# Interface edits in a minibinder against a DUF222 domain-containing protein

The target is a DUF222 domain-containing protein from Nocardiaceae.

Target sequence: MTVYSTDLTGLLATIKDTLGHRVAPALTDGTARQELAAVLEQLDNLTQRIAWDQAALAQTCERTEALATRLGLAPAGDVHAGVDALRARRRDVSDVLRAAYRDGAPRAGLVESVLEFSETDVAEQISVGLRAGLPI

Starting binder sequence: MKDKKEIADEIFKEFKKMGPDEALLKFWEAMDEFDELSSQGKLSVSGRAMKQISLAAFFRFIKEVRR

Predicted starting complex, target first:
Amino acid sequence: MTVYSTDLTGLLATIKDTLGHRVAPALTDGTARQELAAVLEQLDNLTQRIAWDQAALAQTCERTEALATRLGLAPAGDVHAGVDALRARRRDVSDVLRAAYRDGAPRAGLVESVLEFSETDVAEQISVGLRAGLPI
Amino acid sequence: MKDKKEIADEIFKEFKKMGPDEALLKFWEAMDEFDELSSQGKLSVSGRAMKQISLAAFFRFIKEVRR
């Protein structure tokens, strides 16, 4: 299944640190300083939004690992290792699913577990704008 | 040219023809493909729209199956 983000918080922190520690002290123009202060405030607002998205990512990581455990996969070493790790883990689940179908109909417990996960995961991914035009 | 609702209805009908076992596998395979394209920066605007349509259609299908 899909994943939500990369390490945007780290990138924004680096940008904010450079602007605040290297660029701001070098500005002598008052208007330029005021504009940079506004940009720094917008970066703070964006950082808060990304922290909110990081909480959603953490919940998704936990649900994905719970499914992987139910399917018999060995526990991940770090469930919260970021977007790339989540992507790889979901591919592991997909591989189990493909293998189960390869030799015939999969067992009912496997299908039910994956359907239950998928219902929650899909509900979280559906955008408000697209949902307004589509039946649910 | 079809609108998004018509495309979603057609995808939903295909899921119903397959049944829950096959539809689940096909849906996961499609989402893996969308995710791979996205990770490479190759998921176009139309591709993202098709992903959202597929998500909506499968959600409707799951709701019917798991009622």

All structures and binding outcomes described here are computed predictions, and none has been measured.

## 1. D9E+F58L

The starting binder is the first reference. Its D9, in helix 1, grazes target P135, while F58, in helix 3, lightly contacts target L115, S118 and V122. With D9E+F58L, the design is far less likely to bind, by the model, and neither edit is kept.

E9 has no stable partner, and L58 only brushes V122, although binder L55 gains target I126. These small changes do not explain so large a drop. F58 may support the binder's own fold, but the edits are not tested separately.

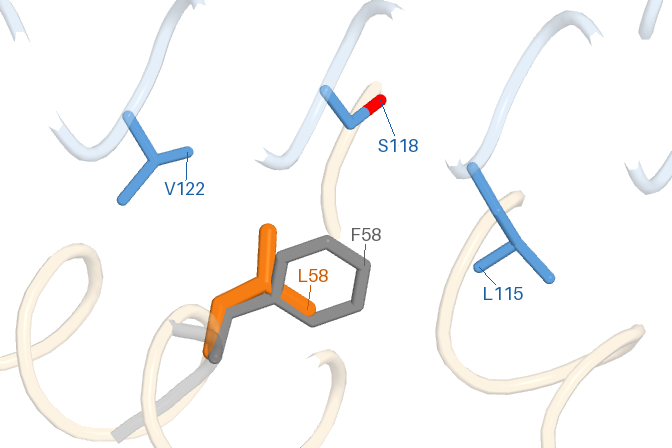
F58L beside target L115, S118 and V122, with the old side chain gray, the new one orange and target residues blue. Throughout, dashed lines are the polar contacts of just the one model drawn; only those that persist from model to model count as bonds in the text.

## 2. F27L

F27L replaces a helix 2 ring that rests against target V122. The predicted likelihood of binding is about the same, so the reference stands.

L27 makes no lasting target contact. The hydrogen bond from the binder's D21 backbone to target Y101 also disappears, as does the salt bridge from binder E29 to target R98. New contacts may compensate: binder L55, F58 and V65 meet target I126, V122 and L115, respectively.

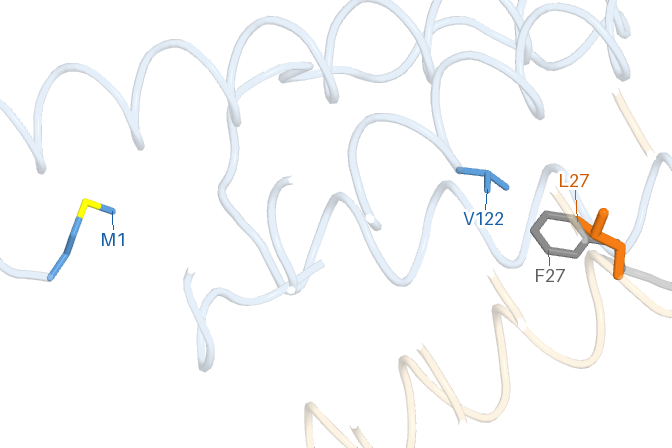
F27L with target M1 and V122.

## 3. K4W

Binder K4, in helix 1, lies against target L130, and K4W puts a large aromatic group in its place. By the model, binding is about as likely as before, and the edit is not retained.

W4 finds no consistent partner, and binder W28 loses target L67. The lysine's contact appears to contribute little.

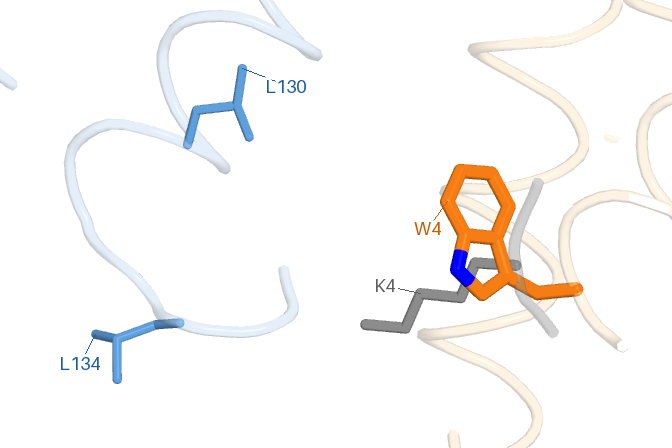
K4W with target L130 and L134.

## 4. L25P

L25P introduces proline into helix 2, where the binder's leucine touches target L97, R98 and Y101. This design is less likely to bind, by the model, and L25 stays.

P25 reaches only Y101, and the backbone of binder D21 loses its hydrogen bond to that tyrosine. Reduced nonpolar coverage probably contributes, as may proline's tendency to distort a helix.

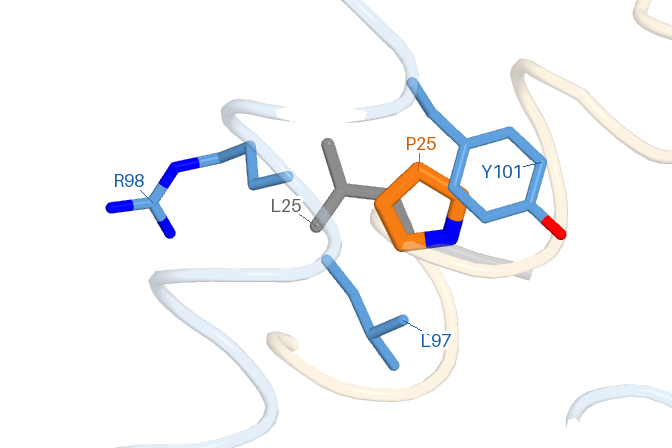
L25P with target L97, R98 and Y101, the old binder superimposed on the new pose.

## 5. K4P

K4P exchanges the helix 1 lysine that contacts target L130 for proline. The model finds no appreciable change in the likelihood of binding, leaving the starting binder as the reference.

P4 does not engage the target consistently. Since tryptophan and proline both give up the L130 contact without penalty, this position seems peripheral.

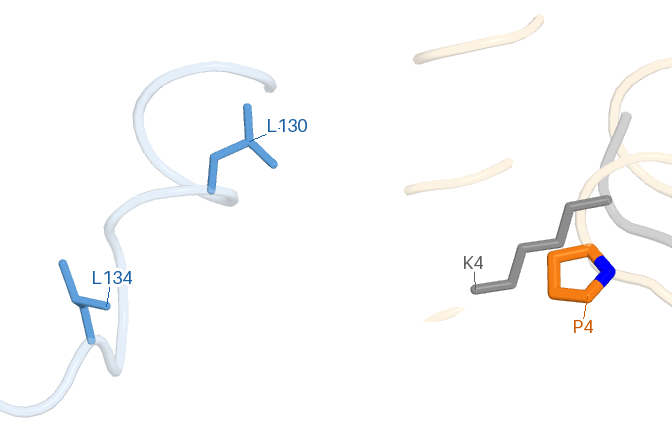
K4P with target L130 and L134.

## 6. L25M+D35L

Both edits fall in helix 2, where L25 contacts target L97, R98 and Y101, and D35 lies against target R87 in a salt bridge. Binding becomes far less likely in the model, and the pair is discarded.

M25 keeps L97 and R98 but not Y101. L35 touches target V83, L86 and R87, while binder D32 and E36 take up salt bridges with R87. Binder W28 loses target S94 and L97, and D32 loses its hydrogen bond to S94. The disruption around W28 may outweigh the new contacts, though neither edit can be blamed alone.

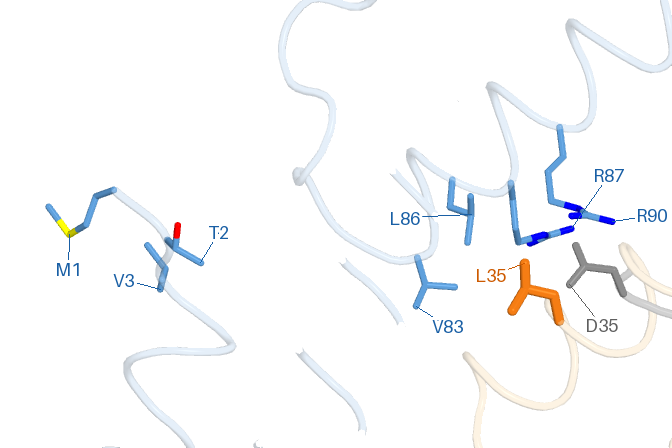
D35L with nearby target residues, including V83, L86, R87 and R90.

## 7. F59A

F59A removes a helix 3 ring that touches target V122, A123, I126 and I136. The design is predicted to be about as likely to bind as the reference, which is retained.

A59 only skims V122 and I126, while binder D21 gains target V111 and binder L55 gains I126. Either these additions offset the loss, or the ring offers little net benefit despite its many neighbours.

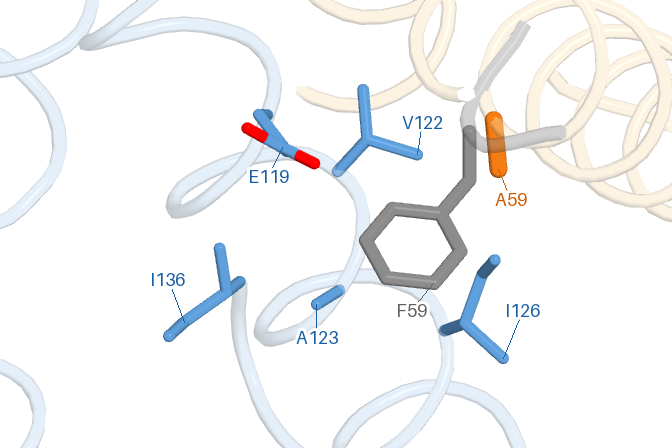
F59A with target E119, V122, A123, I126 and I136.

## 8. L24M

Binder L24, in helix 2, sits in a hydrophobic patch formed by target L97, V111, V114 and L115. L24M makes the design less likely to bind, by the model, and is dropped.

M24 retains only V114 and L115. Binder L25 also loses target L97, and binder E29 no longer pairs with target R98. Branched leucine probably fits this patch better than the longer, more flexible methionine.

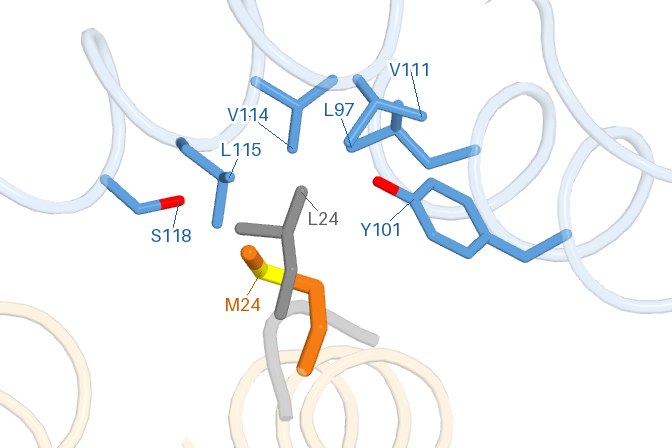
L24M among target L97, Y101, V111, V114, L115 and S118.

## 9. A56S+F59L

This design alters two helix 3 residues: A56, which touches target L134, and F59, which contacts target V122, A123, I126 and I136. By the model it is more likely to bind, and it becomes the reference.

S56 lightly contacts target I126 and P135. L59 nestles against target E119, V122, A123 and I126, and binder L55 gains I126. Leucine may suit this helical surface, covering more than alanine without the bulk of a ring, but its contribution cannot be separated from that of A56S.

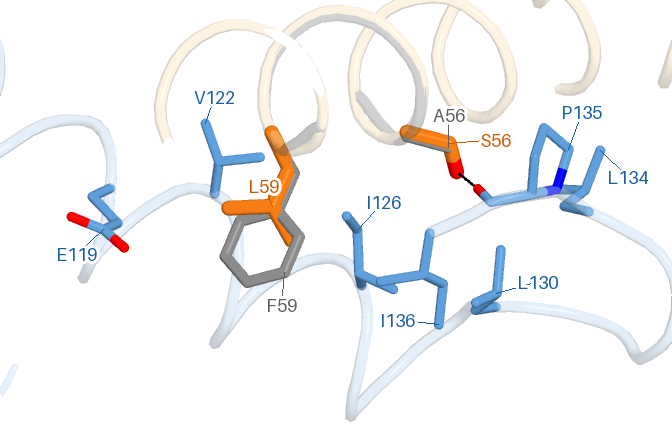
A56S+F59L with target E119, V122, I126, L130, L134, P135 and I136.

## 10. L59I

In the new reference, binder L59 contacts target E119, V122, A123 and I126. L59I moves its branch point closer to the backbone. The modelled likelihood of binding falls, so leucine is kept.

I59 holds the same partners except A123, and binder D32 loses a salt bridge to target R91. Because alanine is tolerated here in the starting binder, lost contact alone is an incomplete explanation. Isoleucine's β-branch may sit awkwardly between the binder and target helices.

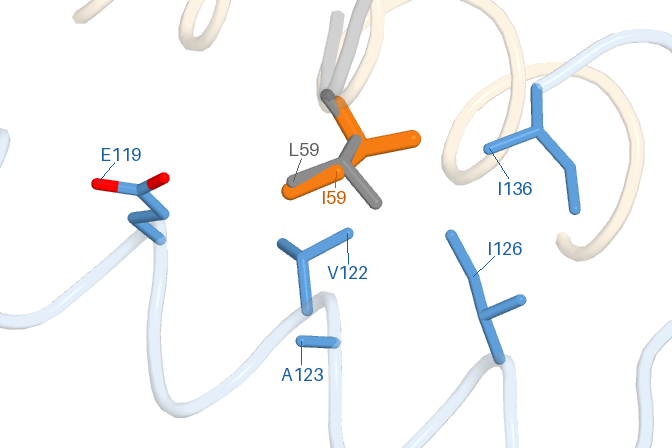
L59I with target E119, V122, A123, I126 and I136.

## 11. D21S

Binder D21, in helix 2, leans on target Y101 and hydrogen-bonds to it through the backbone. D21S substitutes a smaller, neutral side chain. The result is more likely to bind, by the model, and the reference now carries D21S+A56S+F59L.

S21 preserves the backbone bond, adds a side-chain hydrogen bond to Y101 and contacts target V111. A small hydroxyl plausibly suits this partly nonpolar site better than a carboxylate. Binder D32 again loses its salt bridge to target R91, suggesting that this pairing is dispensable.

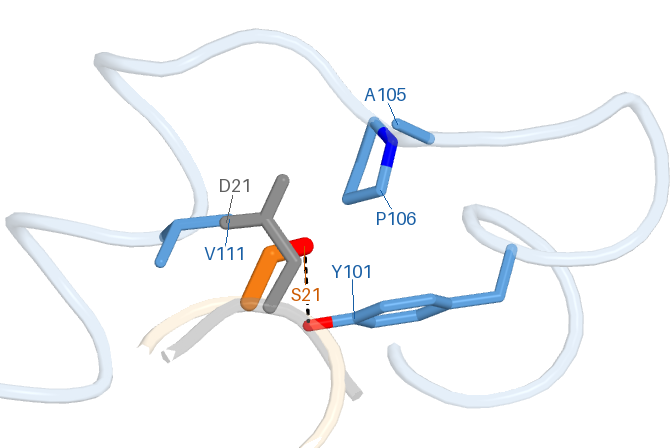
D21S with target Y101, A105, P106 and V111.

## 12. L25Y

L25Y places an aromatic ring where the reference's leucine contacts target R98 and Y101. The model rates this design less likely to bind, and the reference is unchanged.

Y25 touches the same residues, while binder R66, in helix 3, loses a salt bridge to target E112. The local contacts do not explain the decline, although the larger ring may subtly alter how the binder sits.

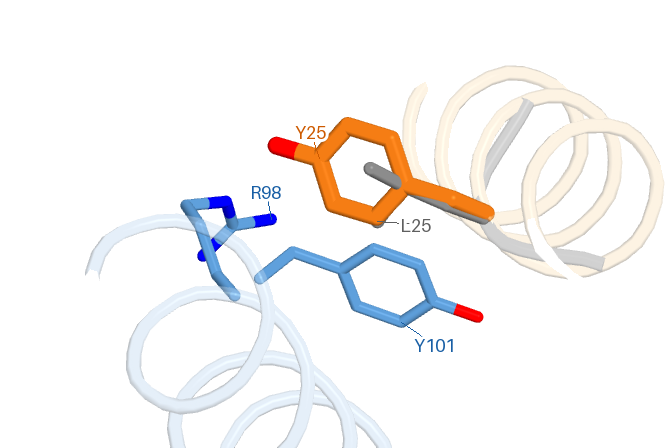
L25Y with target R98 and Y101.

## 13. L25Y+D35E

Here L25Y is combined with a longer acid at position 35. In the reference, L25 meets target R98 and Y101, and D35 forms salt bridges with target R87 and R91. The combination is less likely to bind, by the model, and is not carried forward.

Y25 contacts only Y101, E35 pairs only with R87, and binder S39 loses R87. Aspartate may have the better reach for bridging both arginines, but L25Y is unfavorable alone, so the effect of D35E remains uncertain.

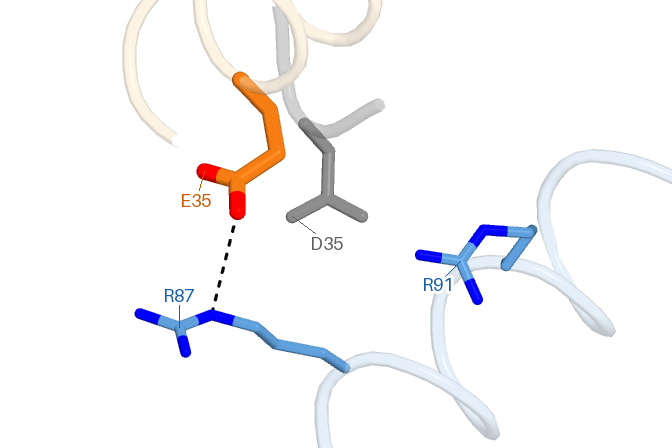
D35E with target R87 and R91.

## 14. L24F

L24F enlarges the binder leucine that rests on target V111, V114 and L115. Binding is predicted to be less likely, and L24 is retained.

F24 contacts target Y101, V114, L115 and S118, and the binder settles into a different position. Binder W28 trades target V93 for R98 and Y101, binder K63 reaches target E119, and binder S21 loses its hydrogen bonds to Y101. Together with L24M, this suggests that the patch selects for leucine's shape as well as its hydrophobicity.

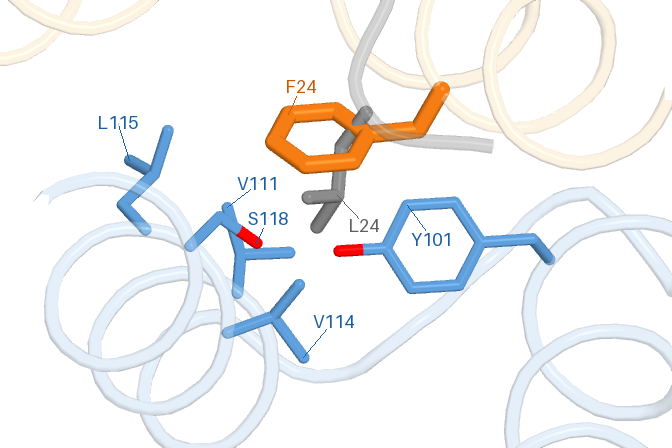
L24F among target Y101, V111, V114, L115 and S118.

## 15. D35Y+S56Y

Tyrosines replace binder D35, which pairs with target R87 and R91, and binder S56, which grazes target I126. By the model, this design is far less likely to bind, and both edits are rejected.

Y35 lies against R87 without the salt bridges, and Y56 rests on I126. Binder S39 loses R87, binder L59 loses target V122 and binder R66 loses target E112, although binder K63 gains a salt bridge to target E119. Lost charge pairing, crowding along helix 3 or both could be responsible.

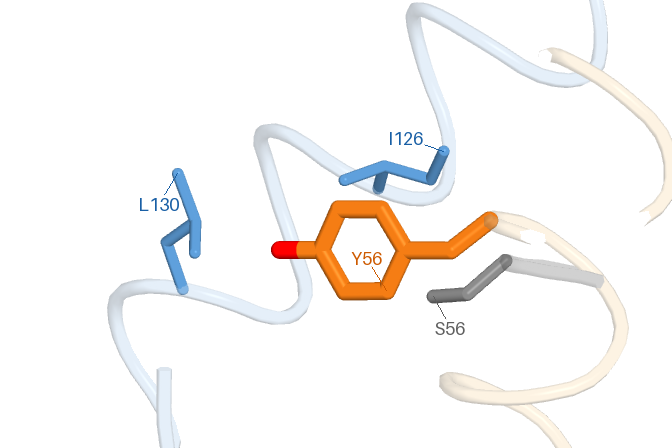
S56Y with target I126 and L130.

## 16. L25G+R66L

L25G removes the binder side chain that touches target R98 and Y101. R66L replaces a helix 3 arginine that forms salt bridges with target E112 and E119 and lies along L115 and E116. The design is less likely to bind in the model, and the reference stands.

G25 makes a backbone hydrogen bond to Y101, but binder S21 loses its side-chain bond there. L66 keeps only L115. Either the missing leucine or the missing positive charge could account for the decline.

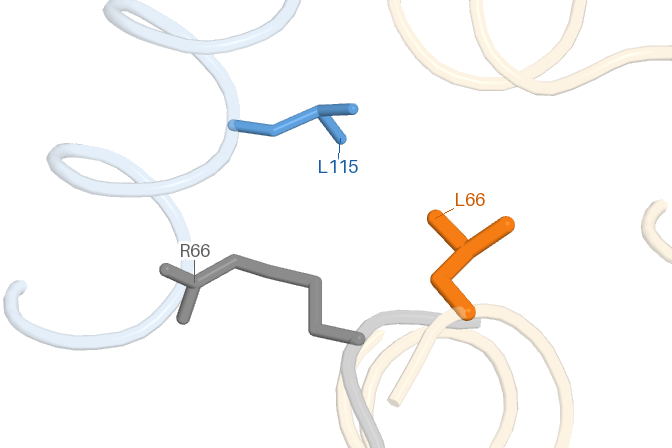
R66L with target L115, the old binder superimposed on the new pose.

## Final design and what the predictions favor

The best design is design 11, carrying D21S+A56S+F59L. By the model it is far more likely to bind than the starting binder, and its interface is predicted with confidence.

Final binder sequence: MKDKKEIADEIFKEFKKMGPSEALLKFWEAMDEFDELSSQGKLSVSGRAMKQISLSAFLRFIKEVRR

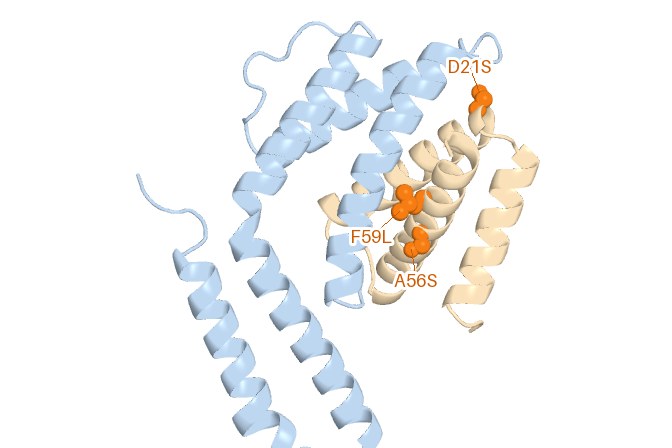
The final complex, with the target pale blue, the binder pale orange and the side chains changed by D21S+A56S+F59L as orange spheres.

The predictions favor a hydrophobic center built from binder helices 2 and 3. Binder W28 contacts target L67, V93, S94, L97, V114 and F117 and hydrogen-bonds to S118, although no edit tests it. Leucine is the preferred residue among those tried at binder position 24, against target V111, V114 and L115, and at position 25, against R98 and Y101. Binder L55 and L59 cover the region around target V122 and I126, with L59 favored in combination with S56.

Around this center, the model favors a small, neutral hydrogen-bonding residue at binder position 21, beside target Y101. Complementary charges complete the interface: binder D32 faces target R98, D35 faces R87 and R91, and R66 faces E112 and E119. Support for these charges comes only from contacts and paired edits.

Binder positions 4 and 27 tolerate the replacements tried. The predictions disfavor methionine or phenylalanine at 24, proline or tyrosine at 25, and isoleucine at 59. The largest predicted losses come from D9E+F58L and from the pairs that remove the acid at position 35.